# Minibinder design against threonylcarbamoyl-AMP synthase

The target is a gammaproteobacterial threonylcarbamoyl-AMP synthase, an enzyme that makes a precursor for tRNA modification. The site spans several helices and their neighbouring loops, with a mix of charged side chains, nonpolar side chains and exposed backbone.

Target sequence: MAGPSPRLRRIRDQVLAGGLGAYPTEGVYGLGCDPLNEDALARLIALKGRGTEKGLIVIAAHPGQLEGLVEWPNDPAARSAILASWPGPVTWVMPAAPTLPALLTGGRDTIAVRVTAHRPVIELCTAAGMALVSTSANASGRPACRRPWQVQRHFGRRLDWQLPGPLGGQRGPSEIREAGTGRILRPAAGP

Starting minibinder, 63 residues: MSDEEFEKFFEEVIKEYEKAIKEREKYKKYKKITPKRLAKMIELTYENMKIQYKKGLLHLLKR

Co-folded model of the target and the binder:
Amino acid sequence: MAGPSPRLRRIRDQVLAGGLGAYPTEGVYGLGCDPLNEDALARLIALKGRGTEKGLIVIAAHPGQLEGLVEWPNDPAARSAILASWPGPVTWVMPAAPTLPALLTGGRDTIAVRVTAHRPVIELCTAAGMALVSTSANASGRPACRRPWQVQRHFGRRLDWQLPGPLGGQRGPSEIREAGTGRILRPAAGP
Amino acid sequence: MSDEEFEKFFEEVIKEYEKAIKEREKYKKYKKITPKRLAKMIELTYENMKIQYKKGLLHLLKR
């Protein structure tokens, strides 16, 4: 393919302009934006009614997109363990690059990141040239959207872009692990 | 997949990545990526893909 589709090009441009949007993930629709755009982050958090202390997850098409966002372990075995889990349903809590926005990290010195195997998100992040914020498409305390019409109903006009597509068939949240130790902080919910 | 096919697939992944970076750099807000940072991004991606290839799991990396 010579480049991204016209739709992905429009979404790329909206992401680069600081726009918020929705896209299908492995389990539910997610909301996303440029992780380094503080105005976009503030808008996203307000849209969800989310506490700023919770931070946000970053999702990427490949590990290279996380360079500049995380500090990689110097220990080759620790680094390989992270890389061997990806692409896949494992989120790693890694040391955050010192320049990351506080709204992204929730004020912590760590950041939760994942390299996805879900093709629509791979295509989205590849077209955007960056990793993106990933958080479930729901207002706080409500069920996340699973269908495009639910996204449109609940968020519609407040989103700058939407990428339709199939979910990845995952039923629950990904496993969360701590970088460096490999310790499981949250086990996978199952298929 | 042969080793040769793997290396070609990796080159295709990197070409798409570099193309997307060039498009992003047209926007004033985004600084050009330094050669050192680009090399690190490529190295991390290669290490990851090589691990999955050796496990027979490269299908997880398909676009």
């Amino acid at each position: 393919m010579a480049g991204p589709s016209p739709r992905l090009r429009r979404i790329r441009d909206q992401v680069l302009a600081g726009g918020l949007g929705a896209y299908p993930t492995e389990g539910v629709y997610g909301l996303g934006c440029d992780p380094l755009n503080e105005d976009a982050l503030a808008r996203l958090i307000a849209l969800k009614g989310r506490g700023t202390e919770k931070g946000l997850i970053v999702i990427a098409a490949h590990p290279g997109q996380l360079e500049g966002l995380v500090e990689w372990p110097n220990d080759p075995a620790a680094r390989s363990a992270i890389l061997a889990s990806w692409p896949g349903p494992v989120t790693w809590v890694m040391p955050a690059a010192p320049t990351l926005p506080a709204l992204l990290t929730g004020g912590r010195d760590t950041i939760a990141v994942r390299v996805t195997a879900h093709r629509p998100v791979i295509e989205l992040c590849t077209a955007a040239g960056m990793a993106l914020v990933s958080t479930s498409a729901n207002a706080s305390g409500r069920p996340a959207c699973r269908r495009p019409w639910q996204v449109q109903r609940h968020f519609g006009r407040r989103l700058d872009w939407q990428l339709p597509g199939p979910l990845g068939g995952q039923r629950g949240p990904s496993e969360i692990r701590e970088a460096g130790t490999g310790r499981i902080l949250r086990p996978a919910a199952g298929p | 997949m042969s080793d040769e096919e793997f290396e070609k697939f990796f080159e295709e992944v990197i070409k798409e990545y570099e193309k997307a970076i060039k498009e992003r750099e047209k926007y004033k807000k985004y600084k050009k990526i330094t050669p050192k940072r680009l090399a690190k991004m490529i190295e991390l991606t290669y290490e990851n893909m090589k691990i999955q290839y050796k496990k027979g799991l490269l299908h997880l990396l398909k676009r």

All structures and binding outcomes here are computed, and none has been checked by experiment. Each candidate is made from the current lead, the best design so far, and compared with it.

## The binder's first loop and the start of helix 2

With K29R, the candidate is predicted to outperform the starting design as a binder. The original lysine, in the loop after helix 1, only grazes target A17 and N37. Arginine forms a salt bridge with target D34 and rests against N37, while binder Y17 gains a hydrogen bond to the backbone of target Q65. The longer side chain and its broad guanidinium group probably reach the aspartate more easily. K29R is carried forward.

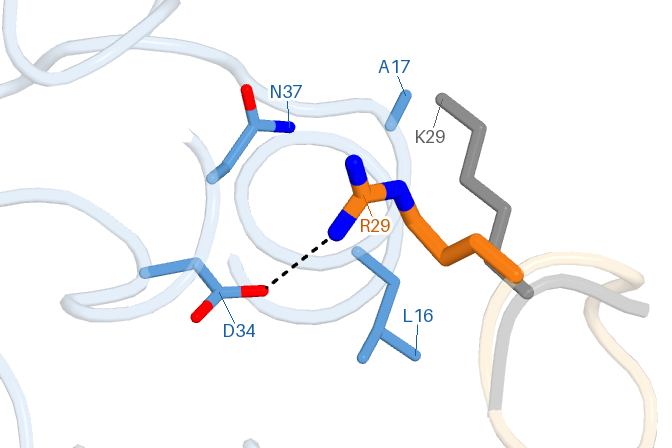
K29R near target D34 and N37, with the old side chain in gray, the new one in orange and target residues in blue. In every panel, a dashed line is a polar contact in that particular model; only those that persist from model to model count as bonds in the text.

In the R37K candidate, predicted recognition of the target is intact. The arginine in helix 2 hydrogen-bonds to the backbone of target E67, whereas lysine simply lies against that residue. The bond appears dispensable, but the edit brings no gain and the current lead keeps R37.

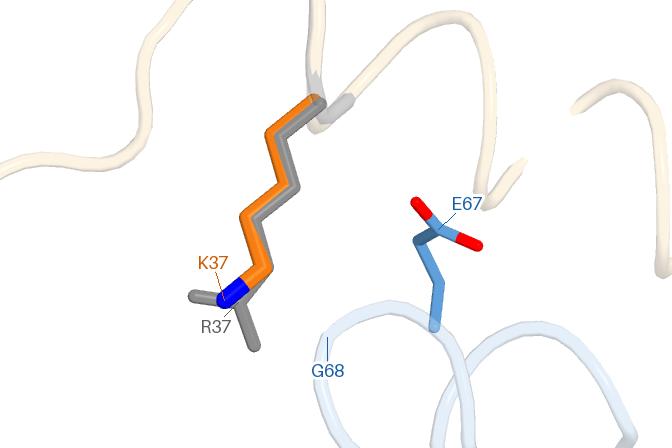
R37K beside target E67 and G68.

## The binder's C-terminus

The R63Q candidate is predicted to bind about as well as the current lead. The terminal arginine sits close to another positive charge, target R119. Glutamine removes that pairing but makes little contact with R119, and binder T45 loses its packing against target H62. Any repulsion may be minor at a mobile chain end. The edit is not kept.

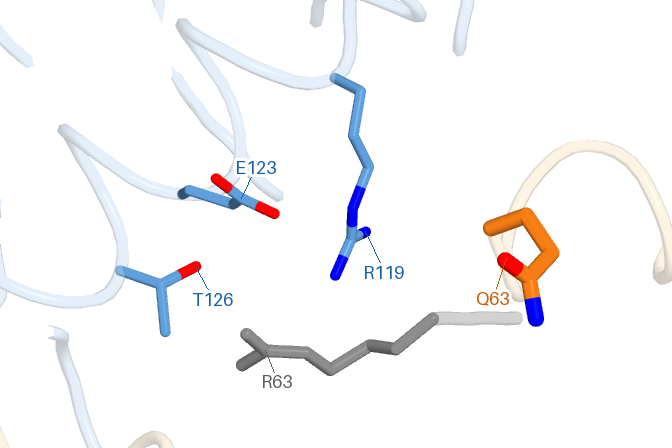
R63Q with target R119, E123 and T126.

## The helix 2 face and neighbouring helix 1

N48L is expected to weaken binding greatly. In helix 2, the asparagine nestles against target P63 and L83 and hydrogen-bonds to the backbone of L83 and W86. Leucine touches target P63, W86 and P87, but its side chain cannot form those bonds. Binder T45 also loses its packing against target H62 and its bond to the G64 backbone. Nonpolar contact seems a poor substitute for pairing with the target's backbone, and N48 stays.

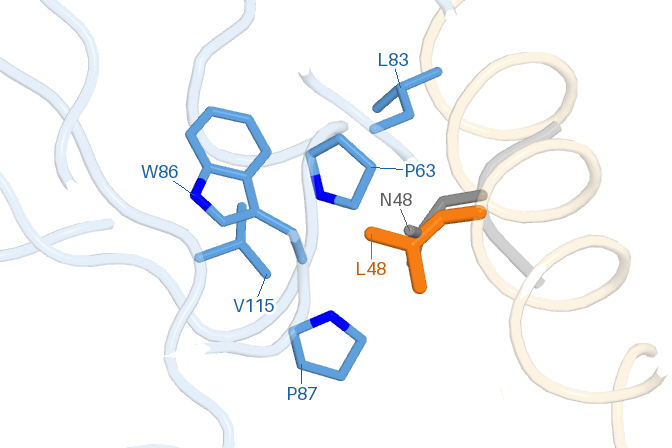
N48L among target P63, L83, W86 and P87.

If E47D is built into the binder, the target is expected to find it an essentially unchanged partner. The glutamate forms a salt bridge with target R79 and leans on L83. Aspartate, one methylene shorter, loses the bridge and only brushes L83, which suggests that this charge pair adds little to predicted binding. The current lead retains E47.

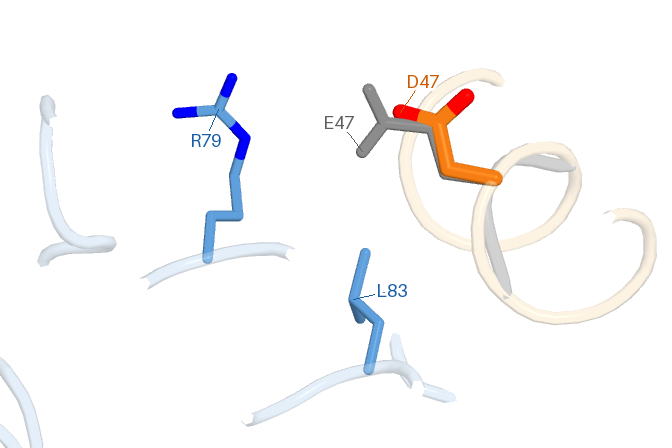
E47D beside target R79 and L83.

If L44D is made, the current lead is predicted to remain the better binder by far. The leucine lies against target E67 and W72, and with aspartate the binder cannot be placed reliably on the target. There are no new contacts to interpret, but a carboxylate is plausibly a bad match for a tryptophan ring and a nearby acid. The edit is dropped.

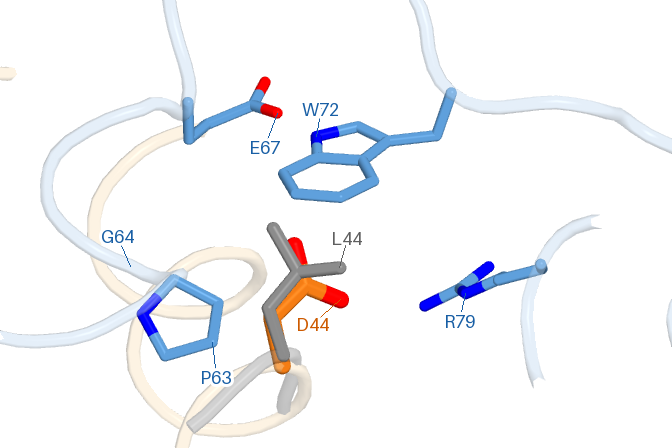
L44D laid onto the earlier design's pose, near target E67, W72 and R79.

In the Y17N/L44K candidate, predicted recognition is much poorer. In the current lead, Y17 of helix 1 covers target H62, G64 and Q65 and hydrogen-bonds to the backbone of G64 and Q65, while binder L44 meets target E67 and W72. The candidate has no dependable bound model. Losing the aromatic ring, putting a charge at position 44, or both could be responsible, and neither edit is kept.

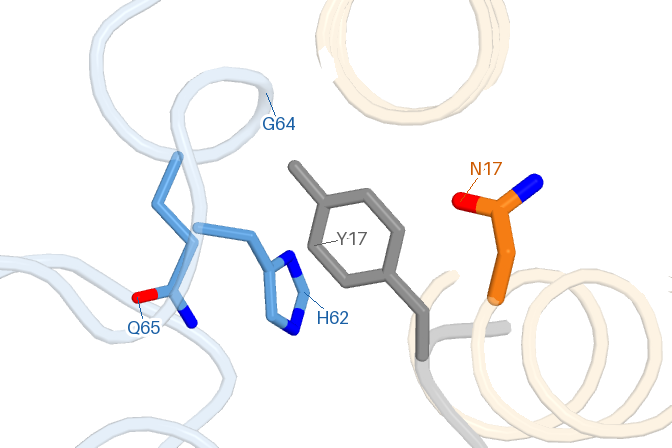
Y17N laid onto the earlier design's pose, with target H62, G64 and Q65.

The N48I candidate is expected to bind far less avidly than the current lead. Its position on the target is too uncertain to show new contacts. Like leucine, isoleucine cannot replace the asparagine's hydrogen bonds to the backbone of target L83 and W86, and its branching near the main chain may add a problem of shape. The edit is discarded.

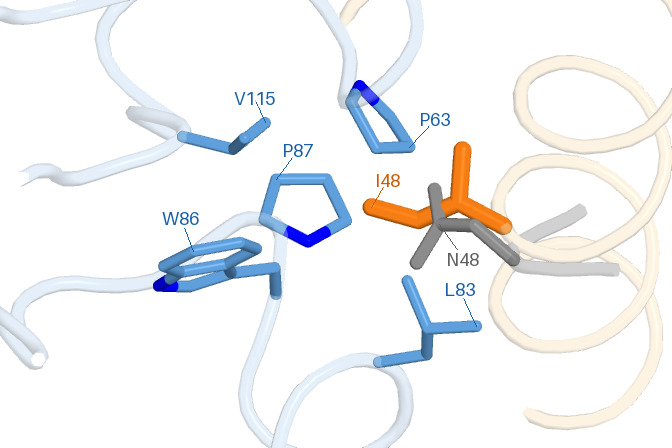
N48I with target P63, L83, W86 and P87.

## The loop tyrosines and the far end of helix 2

Y27F is expected to leave binding about as it is. This loop tyrosine hydrogen-bonds to target D13 and rests on L16. Phenylalanine lacks the hydroxyl but packs against both residues, and binder E16 picks up contact with target M1. The hydroxyl appears optional, though the current lead keeps Y27.

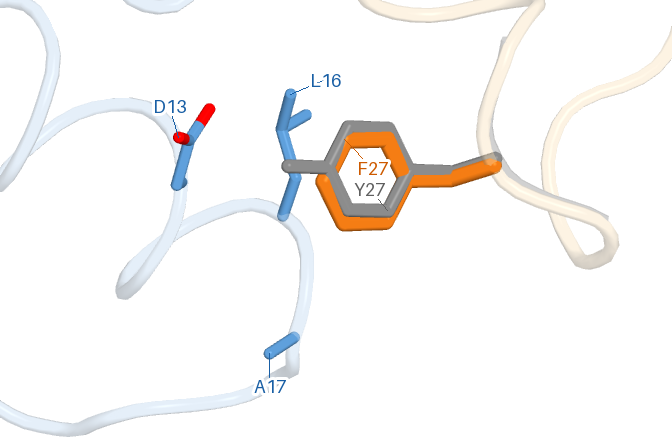
Y27F next to target D13, L16 and A17.

With I51T, the binder is predicted to be a looser partner for the target. The isoleucine, late in helix 2, contacts target L83 and A84, whereas the smaller, more polar threonine reaches only A84. Reduced nonpolar coverage is the likely cost. A new salt bridge from binder E23 to target R12 and a hydrogen bond from binder E47 to target S80 do not make up for it, so I51 stays.

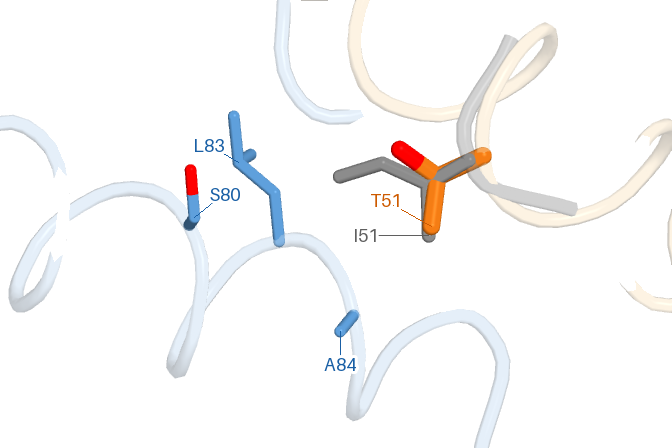
I51T beside target S80, L83 and A84.

If Y30V is made, the candidate is predicted to match the current lead. The loop tyrosine touches target L16, D34 and M130 and hydrogen-bonds to D34, while valine keeps only L16. Binder R29 also loses its salt bridge to target D34, and binder Y17 its contacts with target Q65. Binder E23 gains a bridge to target R12, although it comes near the like-charged D13. The contacts do not readily explain why these losses cost so little. The edit is not kept.

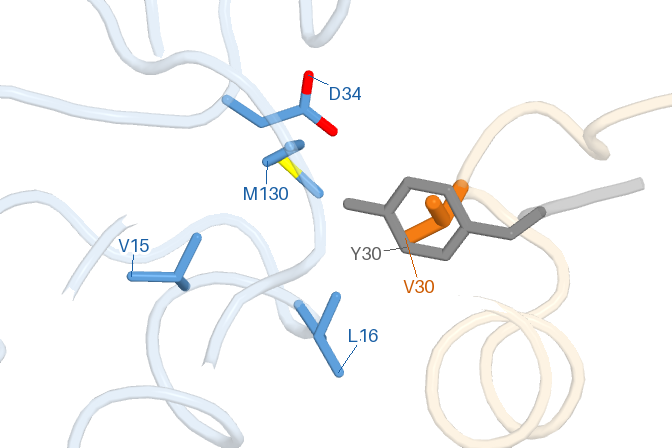
Y30V among target V15, L16, D34 and M130.

## Helices 1 and 2 around target H62, W72 and L83

In the Y17P/L44I candidate, modelled recognition is far poorer. No reliable bound arrangement emerges to compare with the current lead, where Y17 lies on target H62, G64 and Q65, and binder L44 on target E67 and W72. Proline removes the aromatic ring and lacks the backbone NH that a helix uses, so it may distort helix 1. This candidate alone cannot separate the two edits, and it is set aside.

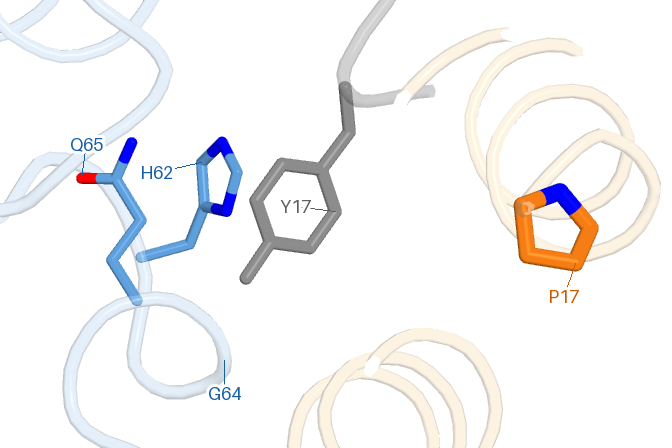
Y17P laid onto the earlier design's pose, near target H62, G64 and Q65.

The V13F/L44I candidate is predicted to bind more avidly than the current lead. In helix 1, V13 has no consistent target contact, whereas phenylalanine reaches target H62. At binder position 44, isoleucine gives up target E67, keeps W72 and adds P63, R79 and L83. Binder E47 gains packing against target R79, and binder Q52 a hydrogen bond to the target's L83 backbone. Meanwhile, binder Y17 loses its bonds to the target backbone, and binder E16 its contact with target T126.

Broader nonpolar packing probably outweighs those losses, though neither edit can be credited alone. Since I44 is tolerated here, proline is the likelier cause of the Y17P/L44I result. V13F and L44I join K29R in the current lead.

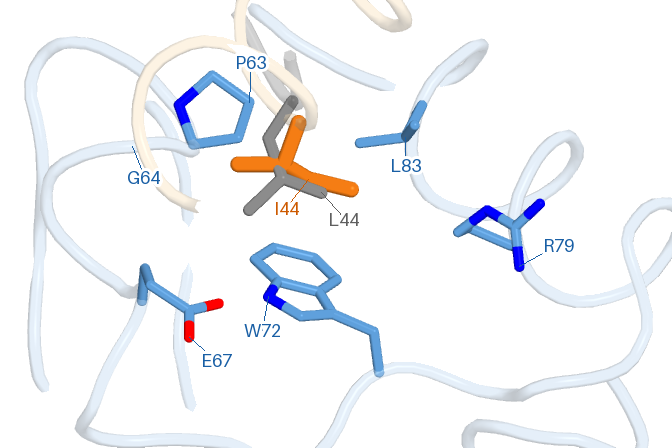
L44I among target P63, E67, W72, R79 and L83.

I44V/T45Y is expected to weaken binding. Valine keeps target P63, W72 and L83 but no longer reaches R79. The tyrosine still touches target H62, yet lacks the threonine's hydrogen bonds to H62 and the G64 backbone. Binder F13 also loses target H62, perhaps crowded out by the new ring, while binder L60 gains contact with target P87. Either edit could account for the decline, and neither is kept.

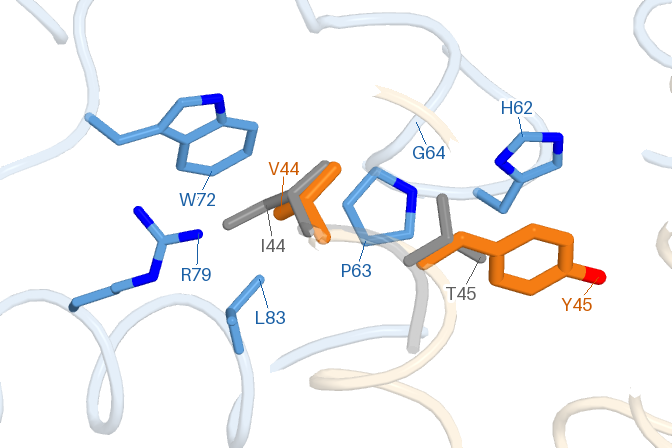
I44V/T45Y with target H62, P63, G64, W72, R79 and L83.

If N48D is introduced, the target is predicted to find the binder a much looser partner. Aspartate is nearly the same shape as asparagine, but it keeps only the contact with target P63 and loses the backbone bonds to L83 and W86. Binder I44 and Q52 lose their links to target L83, although binder I51 gains one, and binder T45 stops packing against target H62. A carboxylate cannot donate hydrogen bonds to backbone carbonyls, and neither can the leucine or isoleucine side chain, so a missing donor would explain all three results. N48 is retained.

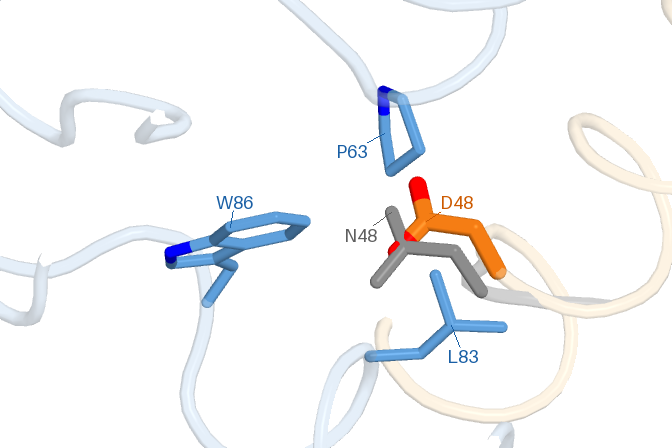
N48D beside target P63, L83 and W86.

## The end of helix 1 near target R12

With E23R, the candidate is expected to bind on a par with the current lead. The glutamate's salt bridge to target R12 gives way to an arginine that still lies against R12 despite their like charges, and binder T45 loses its hydrogen bond to target H62. Solvent may screen the charges enough to make the reversal harmless. The edit is not carried forward.

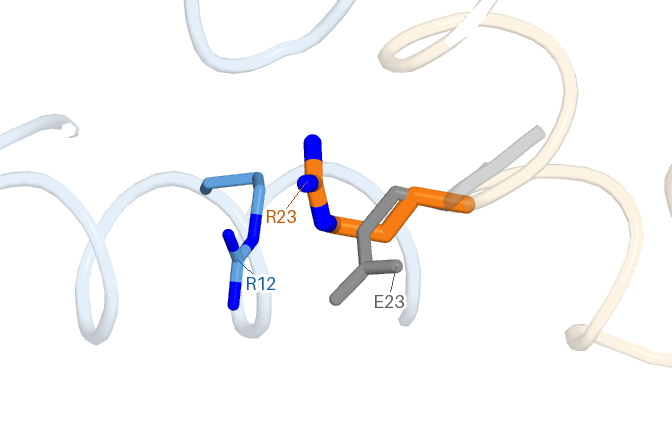
E23R next to target R12.

## The whole interface

The best design overall is V13F/K29R/L44I. It is predicted to bind far better than the starting design, and its interface is modelled with confidence.

Final sequence: MSDEEFEKFFEEFIKEYEKAIKEREKYKRYKKITPKRLAKMIEITYENMKIQYKKGLLHLLKR

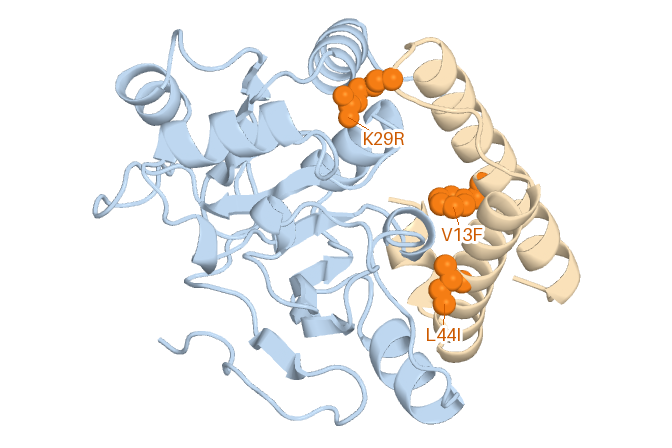
The final complex, with the target in pale blue, the binder in pale orange and the side chains changed by V13F/K29R/L44I as orange spheres.

The predictions favor a binder anchored by helix 2. Position 48 calls for asparagine, whose amide bonds to the backbone of target L83 and W86. Position 44 suits a branched nonpolar side chain, with isoleucine covering target P63, W72, R79 and L83, and position 51 does better with isoleucine than with threonine. Binder T45 and Q52 add hydrogen bonds to the target backbone, though neither is tested alone. On helix 1, the favored design sets aromatic rings at 13 and 17 against target H62, on evidence from paired edits. In the loop, arginine at 29 is preferred to lysine opposite target D34.

The predictions argue against nonpolar or acidic replacements at binder position 48 and against aspartate at 44. Less certainly, they also disfavor lysine at 44, asparagine or proline at 17, and a smaller residue at 44 combined with a bulky one at 45. Binder positions 23, 27, 30, 37, 47 and 63 each tolerate the edit tried, so a modelled salt bridge or hydrogen bond does not by itself mark a residue as essential.